# Editing a minibinder against the recombinase XerD

The starting design is a 69-residue minibinder that lays its first helix across a largely helical face of its target, the integrase/recombinase XerD from Eubacteriales. The target sequence used here may be a single domain of that protein.

Target: MQELKLLTENYLSYCLYRKNLNPKTIKAYSIDLNQFINFMEYSRYEINKGGVSNYLTHIHKIFKPKTIKRKIACLKAFFNYLE

Starting design: MSEEELEQIARRNAREILETLDLYGDFTDVLEEIEEEFAEAMGSSPEEAEEVRRSAAERIASYRRRIAQ

Nothing here comes from a lab experiment: the structures and all effects on binding are a model's predictions.

At the beginning of the helix, binder E3, L6 and E7 lie against target E3, L4, L6 and L7. In the middle, binder I17, L18 and L21 cover a mostly nonpolar surface that includes target V52, L56, L75 and F79, and binder Y24 sits beside target T57 and H60. Toward the far end, binder T28 and E35 meet target P65. Salt bridges join binder R15 to target E83, binder D22 to target K76, and binder D29 and E32 to target K69.

Each variant makes one edit to the running best, which at first is the starting design.

1. What happens when L18N puts a polar side chain in the middle of the binding helix? Predicted affinity stays about the same, and the edit is not kept. The leucine rests against target K76, F79 and N80. The asparagine leaves K76, stays with F79 and forms hydrogen bonds to target N80 and E83. This spot has polar neighbors, so the new bonds may make up for the lost nonpolar contact.

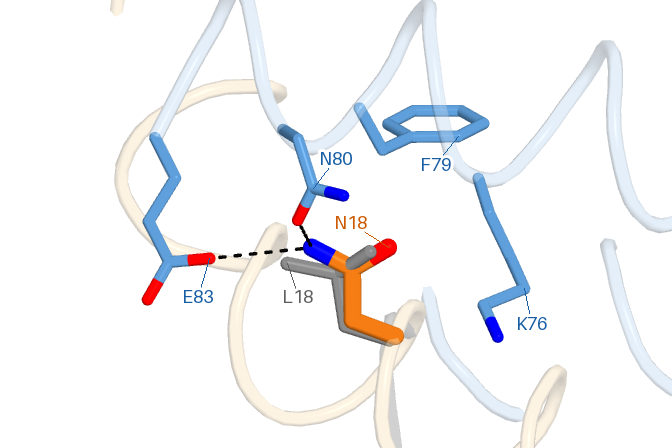
L18N, with the old side chain in gray, the new one in orange, and target K76, F79, N80 and E83 in blue. Throughout, dashed lines are the polar contacts of just the one model drawn; only those that persist from model to model count as bonds in the text.

2. Does the nonpolar surface suit the aromatic ring of L21F? The variant is expected to be a weaker binder, so the leucine stays. Binder L21 touches target L56, I72, L75 and K76, and phenylalanine keeps these while also reaching V52 and F79. Touching more of the target need not mean fitting it better, and the rigid ring may be too bulky here.

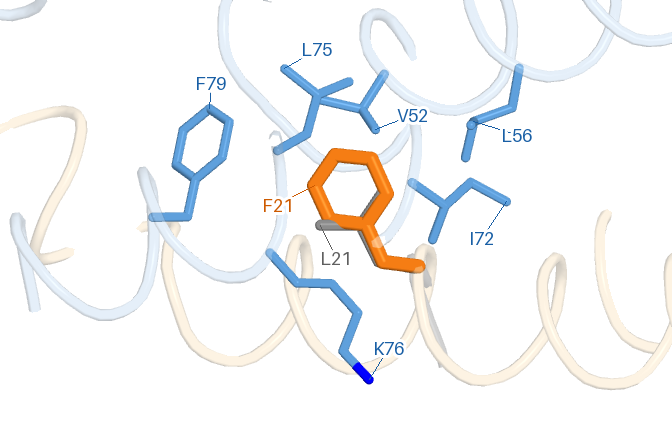
L21F among target V52, L56, I72, L75, K76 and F79.

3. How does a small side chain fare when A14L enlarges it? The variant scores level with the starting design and is set aside. Alanine meets only target E83, while leucine reaches L82 as well. Elsewhere, binder L21 gains target V52, but binder E3 and L6 lose contacts in the patch around target E3 and L4. The gains and losses plausibly cancel.

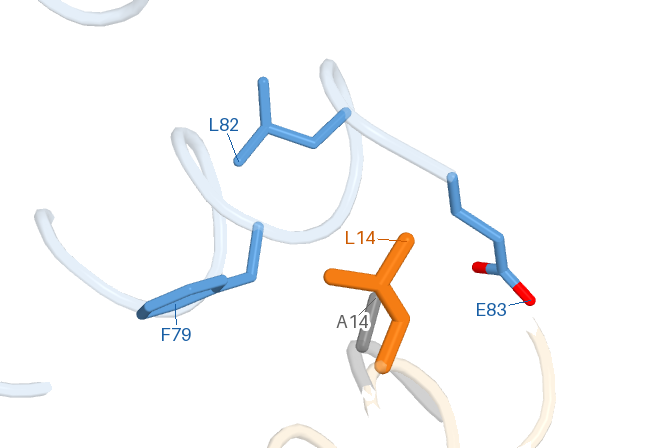
A14L beside target F79, L82 and E83.

4. What does a positive charge do at position 17, with I17K? Predicted affinity falls sharply, and the edit is dropped. The isoleucine nestles among target I47, N48, V52 and F79. With lysine, the model cannot place the binder reliably, so there are no new contacts to interpret. A likely reason is the cost of taking a charged group out of water and into mostly nonpolar surroundings.

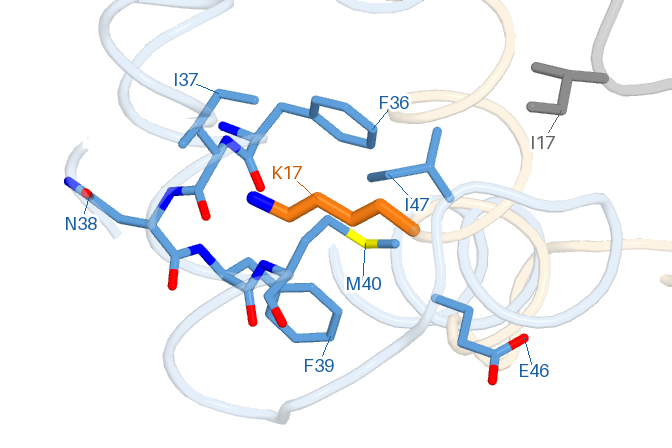
I17K, with the variant laid onto the earlier design's pose, shown with target F36, I37, N38, F39, M40, E46 and I47.

5. And if E35I removes a charge at the far end of the helix? This variant scores far below the running best and is discarded. The glutamate lies against target P65, whereas the isoleucine variant has no dependable placement on the target. That modest contact does not explain so large an effect. Perhaps the glutamate matters to the binder's own shape.

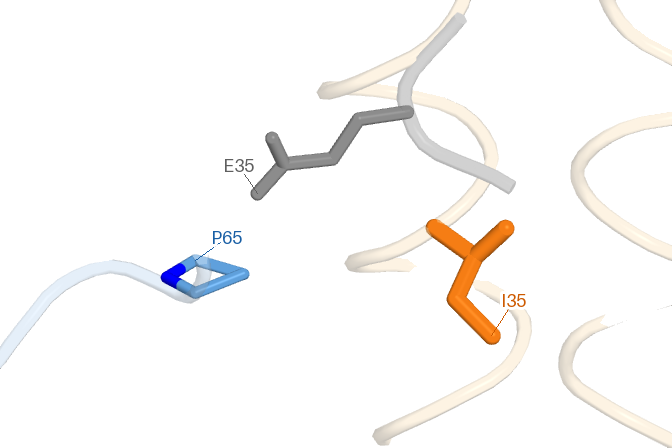
E35I near target P65, with the variant superimposed on the earlier design's pose.

6. Does M1Y, at the binder's very first residue, make a difference? It is predicted to be harmless but brings no gain, and the running best is unchanged. Methionine only grazes target E3, and tyrosine brushes target E3 and E46 just as lightly. This loop position seems too peripheral for the swap to matter.

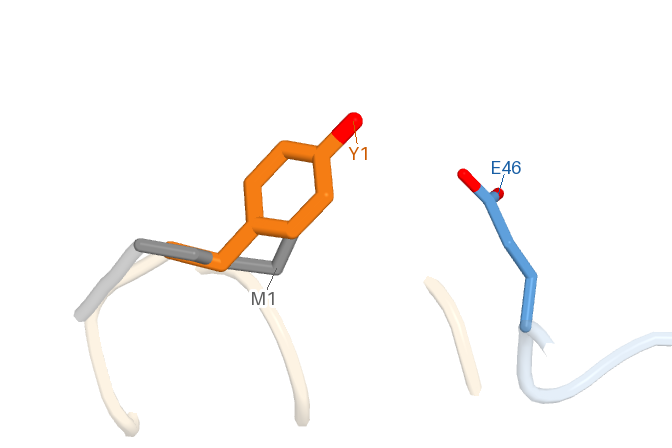
M1Y near target E46.

7. What comes of trading an acid for a small nonpolar side chain with E3V? Predicted affinity rises, and the variant becomes the running best. Both the glutamate and the valine touch target E3 and L6, so the explanation probably lies in their chemistry. Valine removes a negative charge next to the target's glutamate and offers a better match to its leucine.

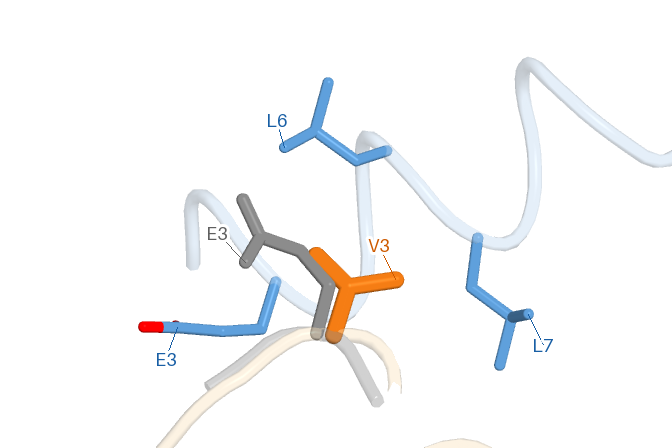
Binder edit E3V facing target E3, L6 and L7.

8. How does the smaller ring of Y24H compare? The calculation favors it, and it joins E3V in the running best. Tyrosine lies along target S53, L56 and H60, with hydrogen bonds to T57 and the backbone of S53. Histidine makes a hydrogen bond to S53 and touches L56, while binder L21 gains contact with target V52. The compact ring may let this part of the helix settle more comfortably.

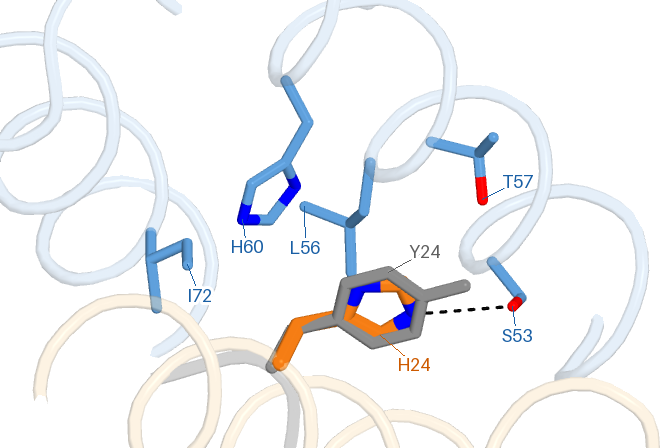
Y24H with target S53, L56, T57, H60 and I72.

9. With a target glutamate nearby, what does V3R do? The edit is predicted to be harmful, so valine remains. Arginine touches target E3 and L6 as valine does, but forms no salt bridge with the glutamate. Farther along, binder L18 loses contact with target E83. A long, charged side chain seems to give up the nonpolar match and get little in return.

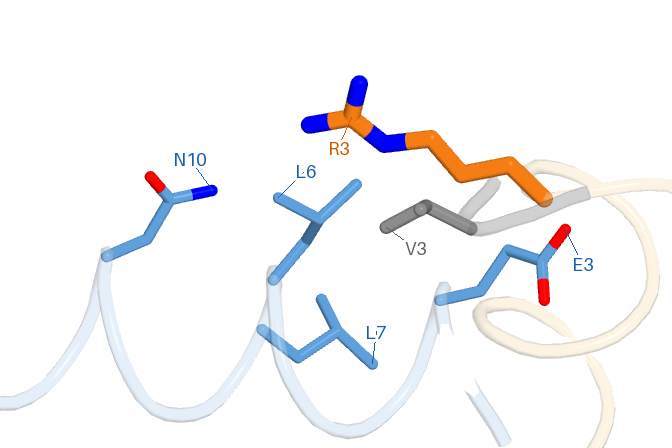
V3R opposite target E3, L6, L7 and N10.

10. Does shape alone matter, as when L21I swaps leucine for its isomer? The variant is expected to be a stronger binder, and the running best now carries E3V + L21I + Y24H. Isoleucine keeps target L56, L75 and K76 but gives up V52 and I72. Around it, binder T20 gains target K49 and binder H24 settles against target S53 and T57, although binder R15 loses its salt bridge to target E83. The benefit may come from how the whole helix sits, since residue 21 itself touches less.

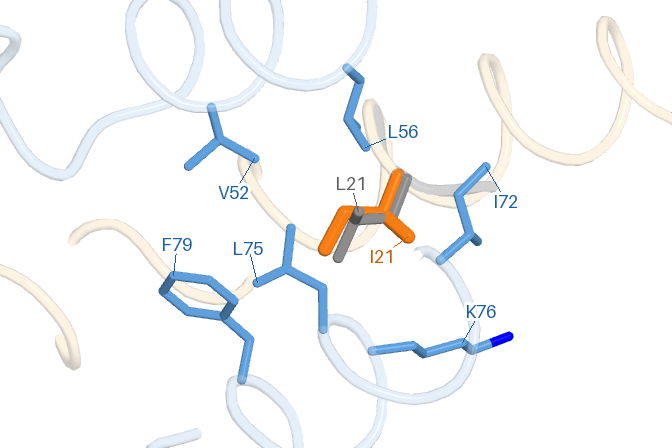
L21I surrounded by target V52, L56, I72, L75, K76 and F79.

11. What if L18F places a ring next to target F79? Predicted affinity falls, and the edit is left behind. In the running best, the leucine spans target K76, F79, N80 and E83. Phenylalanine holds only F79 and N80, while binder R11 picks up contact with target E83. Asparagine also gives up K76 in variant 1, at no predicted cost, so the ring's bulk on this partly polar edge is the likelier problem.

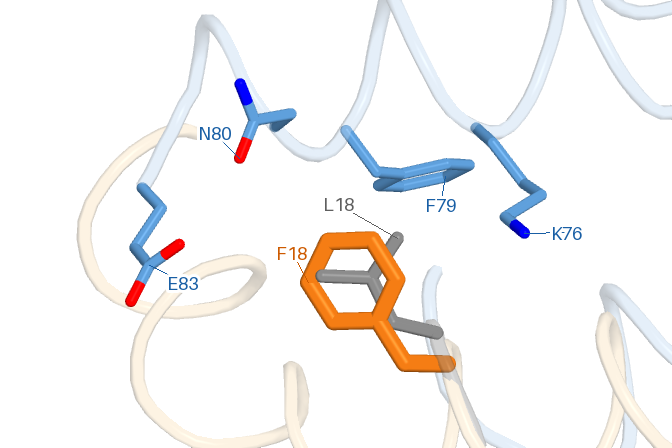
L18F next to target K76, F79, N80 and E83.

12. How does V3R fare now that L21I is in place? Again it scores below the running best, and valine is retained. Both side chains reach target E3, L6 and L7, and once more the arginine variant loses the contact between binder L18 and target E83. The same result in two backgrounds supports the idea that this position prefers a compact nonpolar residue.

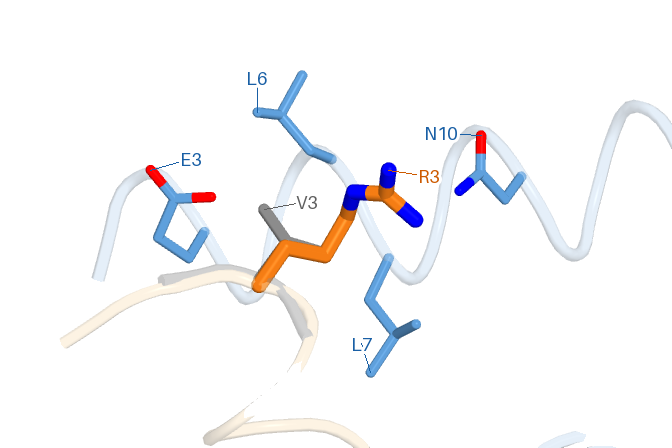
V3R in the design carrying L21I, with target E3, L6, L7 and N10.

13. Does it matter if E7D shortens an acidic side chain by one carbon? Predicted affinity hardly moves, and the glutamate stays. Either residue touches target L7, and neither forms a salt bridge with the target. The extra reach of glutamate appears to count for little here.

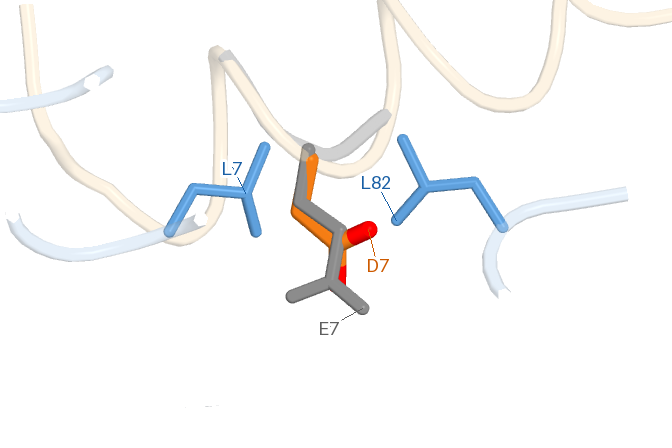
E7D alongside target L7 and L82.

14. What does the large ring of L6W bring to the start of the helix? It is disfavored by the calculation and is not carried forward. Binder L6 meets target E3, L4 and L7, while tryptophan leaves E3 and extends to target I47 and F78. Binder E16 gains a hydrogen bond to the backbone of target K49, but binder I21, H24 and E35 lose target L56, T57 and P65, respectively. Extra bulk at one end may shift the rest of the helix out of position.

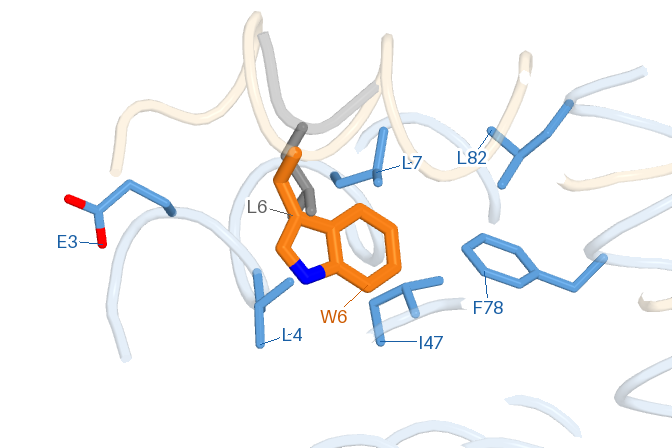
Binder edit L6W among target E3, L4, L7, I47, F78 and L82.

15. What is the effect of trimming one carbon with I17V? The edit is predicted to be harmless, though with no gain the isoleucine stays. Valine keeps target N48, V52 and F79 and loses I47. Meanwhile, binder A10 reaches target I47 and binder I21 reaches target F79, which may compensate. Together with I17K, this suggests that nonpolar character matters more here than exact size.

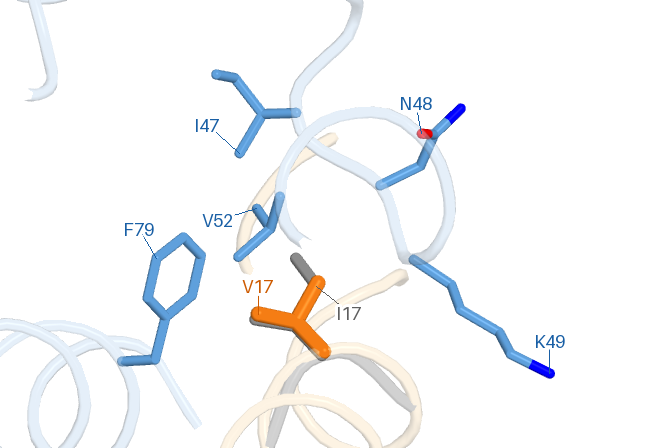
I17V with target I47, N48, K49, V52 and F79.

16. How about lengthening an acid with D29E? The variant scores about even with the running best, which keeps its aspartate. Both residues form a salt bridge with target K69. Lysine's flexible side chain can presumably accommodate either length.

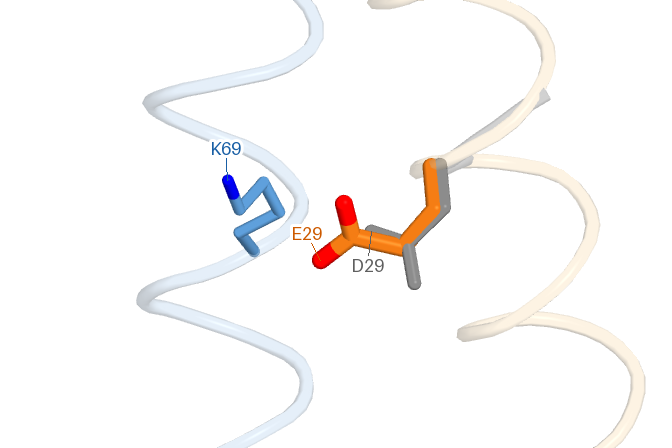
D29E facing target K69.

17. What follows when R15N replaces a positive charge with a neutral amide? Predicted binding is essentially unchanged, and the edit is not adopted. Binder R15 has had no salt bridge to target E83 since L21I, and both arginine and asparagine only skim that residue. Binder L18 loses target E83 and binder E35 loses target P65, apparently at little cost.

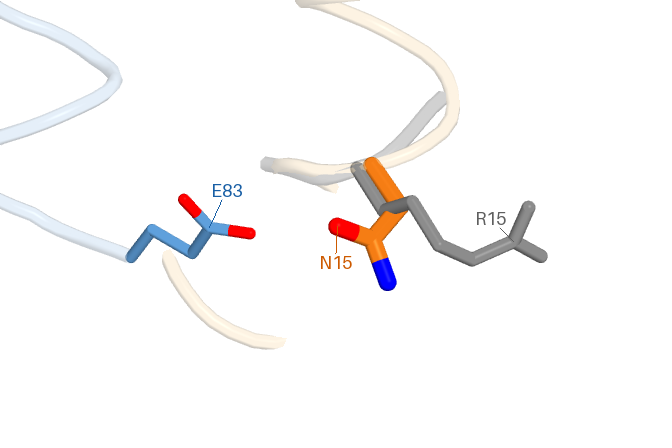
R15N near target E83.

18. Does the binder's second helix respond to I67Y? The variant is expected to be a much weaker binder, and the running best stands. Isoleucine makes glancing contact with target S53 and T57, while tyrosine has no consistent partner on the target, and binder H24 loses target T57. These small changes do not account for the size of the drop. The larger ring might disturb how the binder's helices fit together.

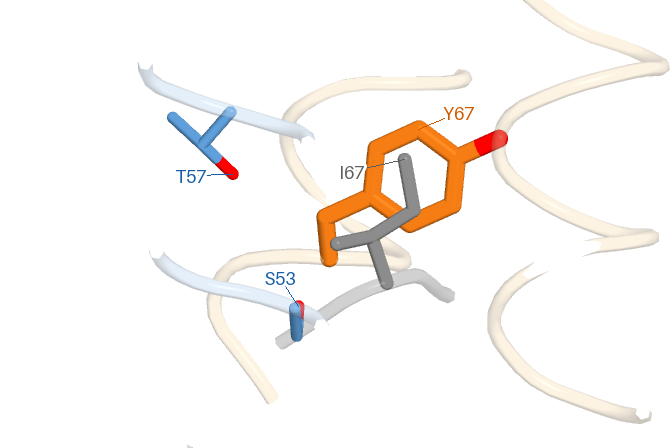
I67Y near target S53 and T57.

The best design overall is variant 10, E3V + L21I + Y24H. Its predicted binding is far better than that of the starting design, and the model is confident about its interface.

Final design: MSVEELEQIARRNAREILETIDLHGDFTDVLEEIEEEFAEAMGSSPEEAEEVRRSAAERIASYRRRIAQ

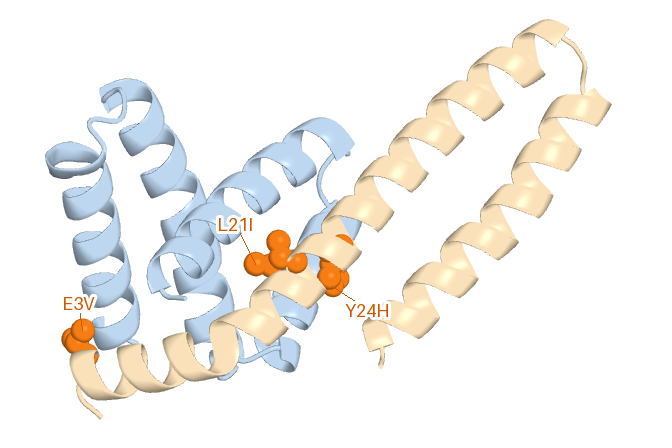
The whole final complex, with the target in pale blue, the binder in pale orange and the side chains that differ from the start as orange spheres.

For this target, the predictions favor a helix with moderately sized aliphatic side chains at the center of its binding face. Binder position 17 suits isoleucine or valine against target V52 and F79, and position 21 does best with isoleucine against target L56 and L75. Binder position 18, on a more polar edge, accepts leucine or asparagine. At the start of the helix, binder V3 and L6 suit the target's leucine-rich patch.

Polar contacts flank this center. At binder position 24, histidine bonded to target S53 is favored over tyrosine. Binder R11 and N13 form hydrogen bonds to the target backbone, binder T28 bonds to target H60, and binder D22, D29 and E32 pair with target K76 and K69. Of these latter positions only 29 is varied, and either acid serves.

The predictions argue against large aromatic rings at binder positions 6, 18 and 21, even where they reach more of the target, and against a charged residue at position 3. The substitutions to avoid most are lysine at 17, isoleucine at 35 and tyrosine at 67. The last two show that a residue can matter greatly to predicted binding while having little contact with the target.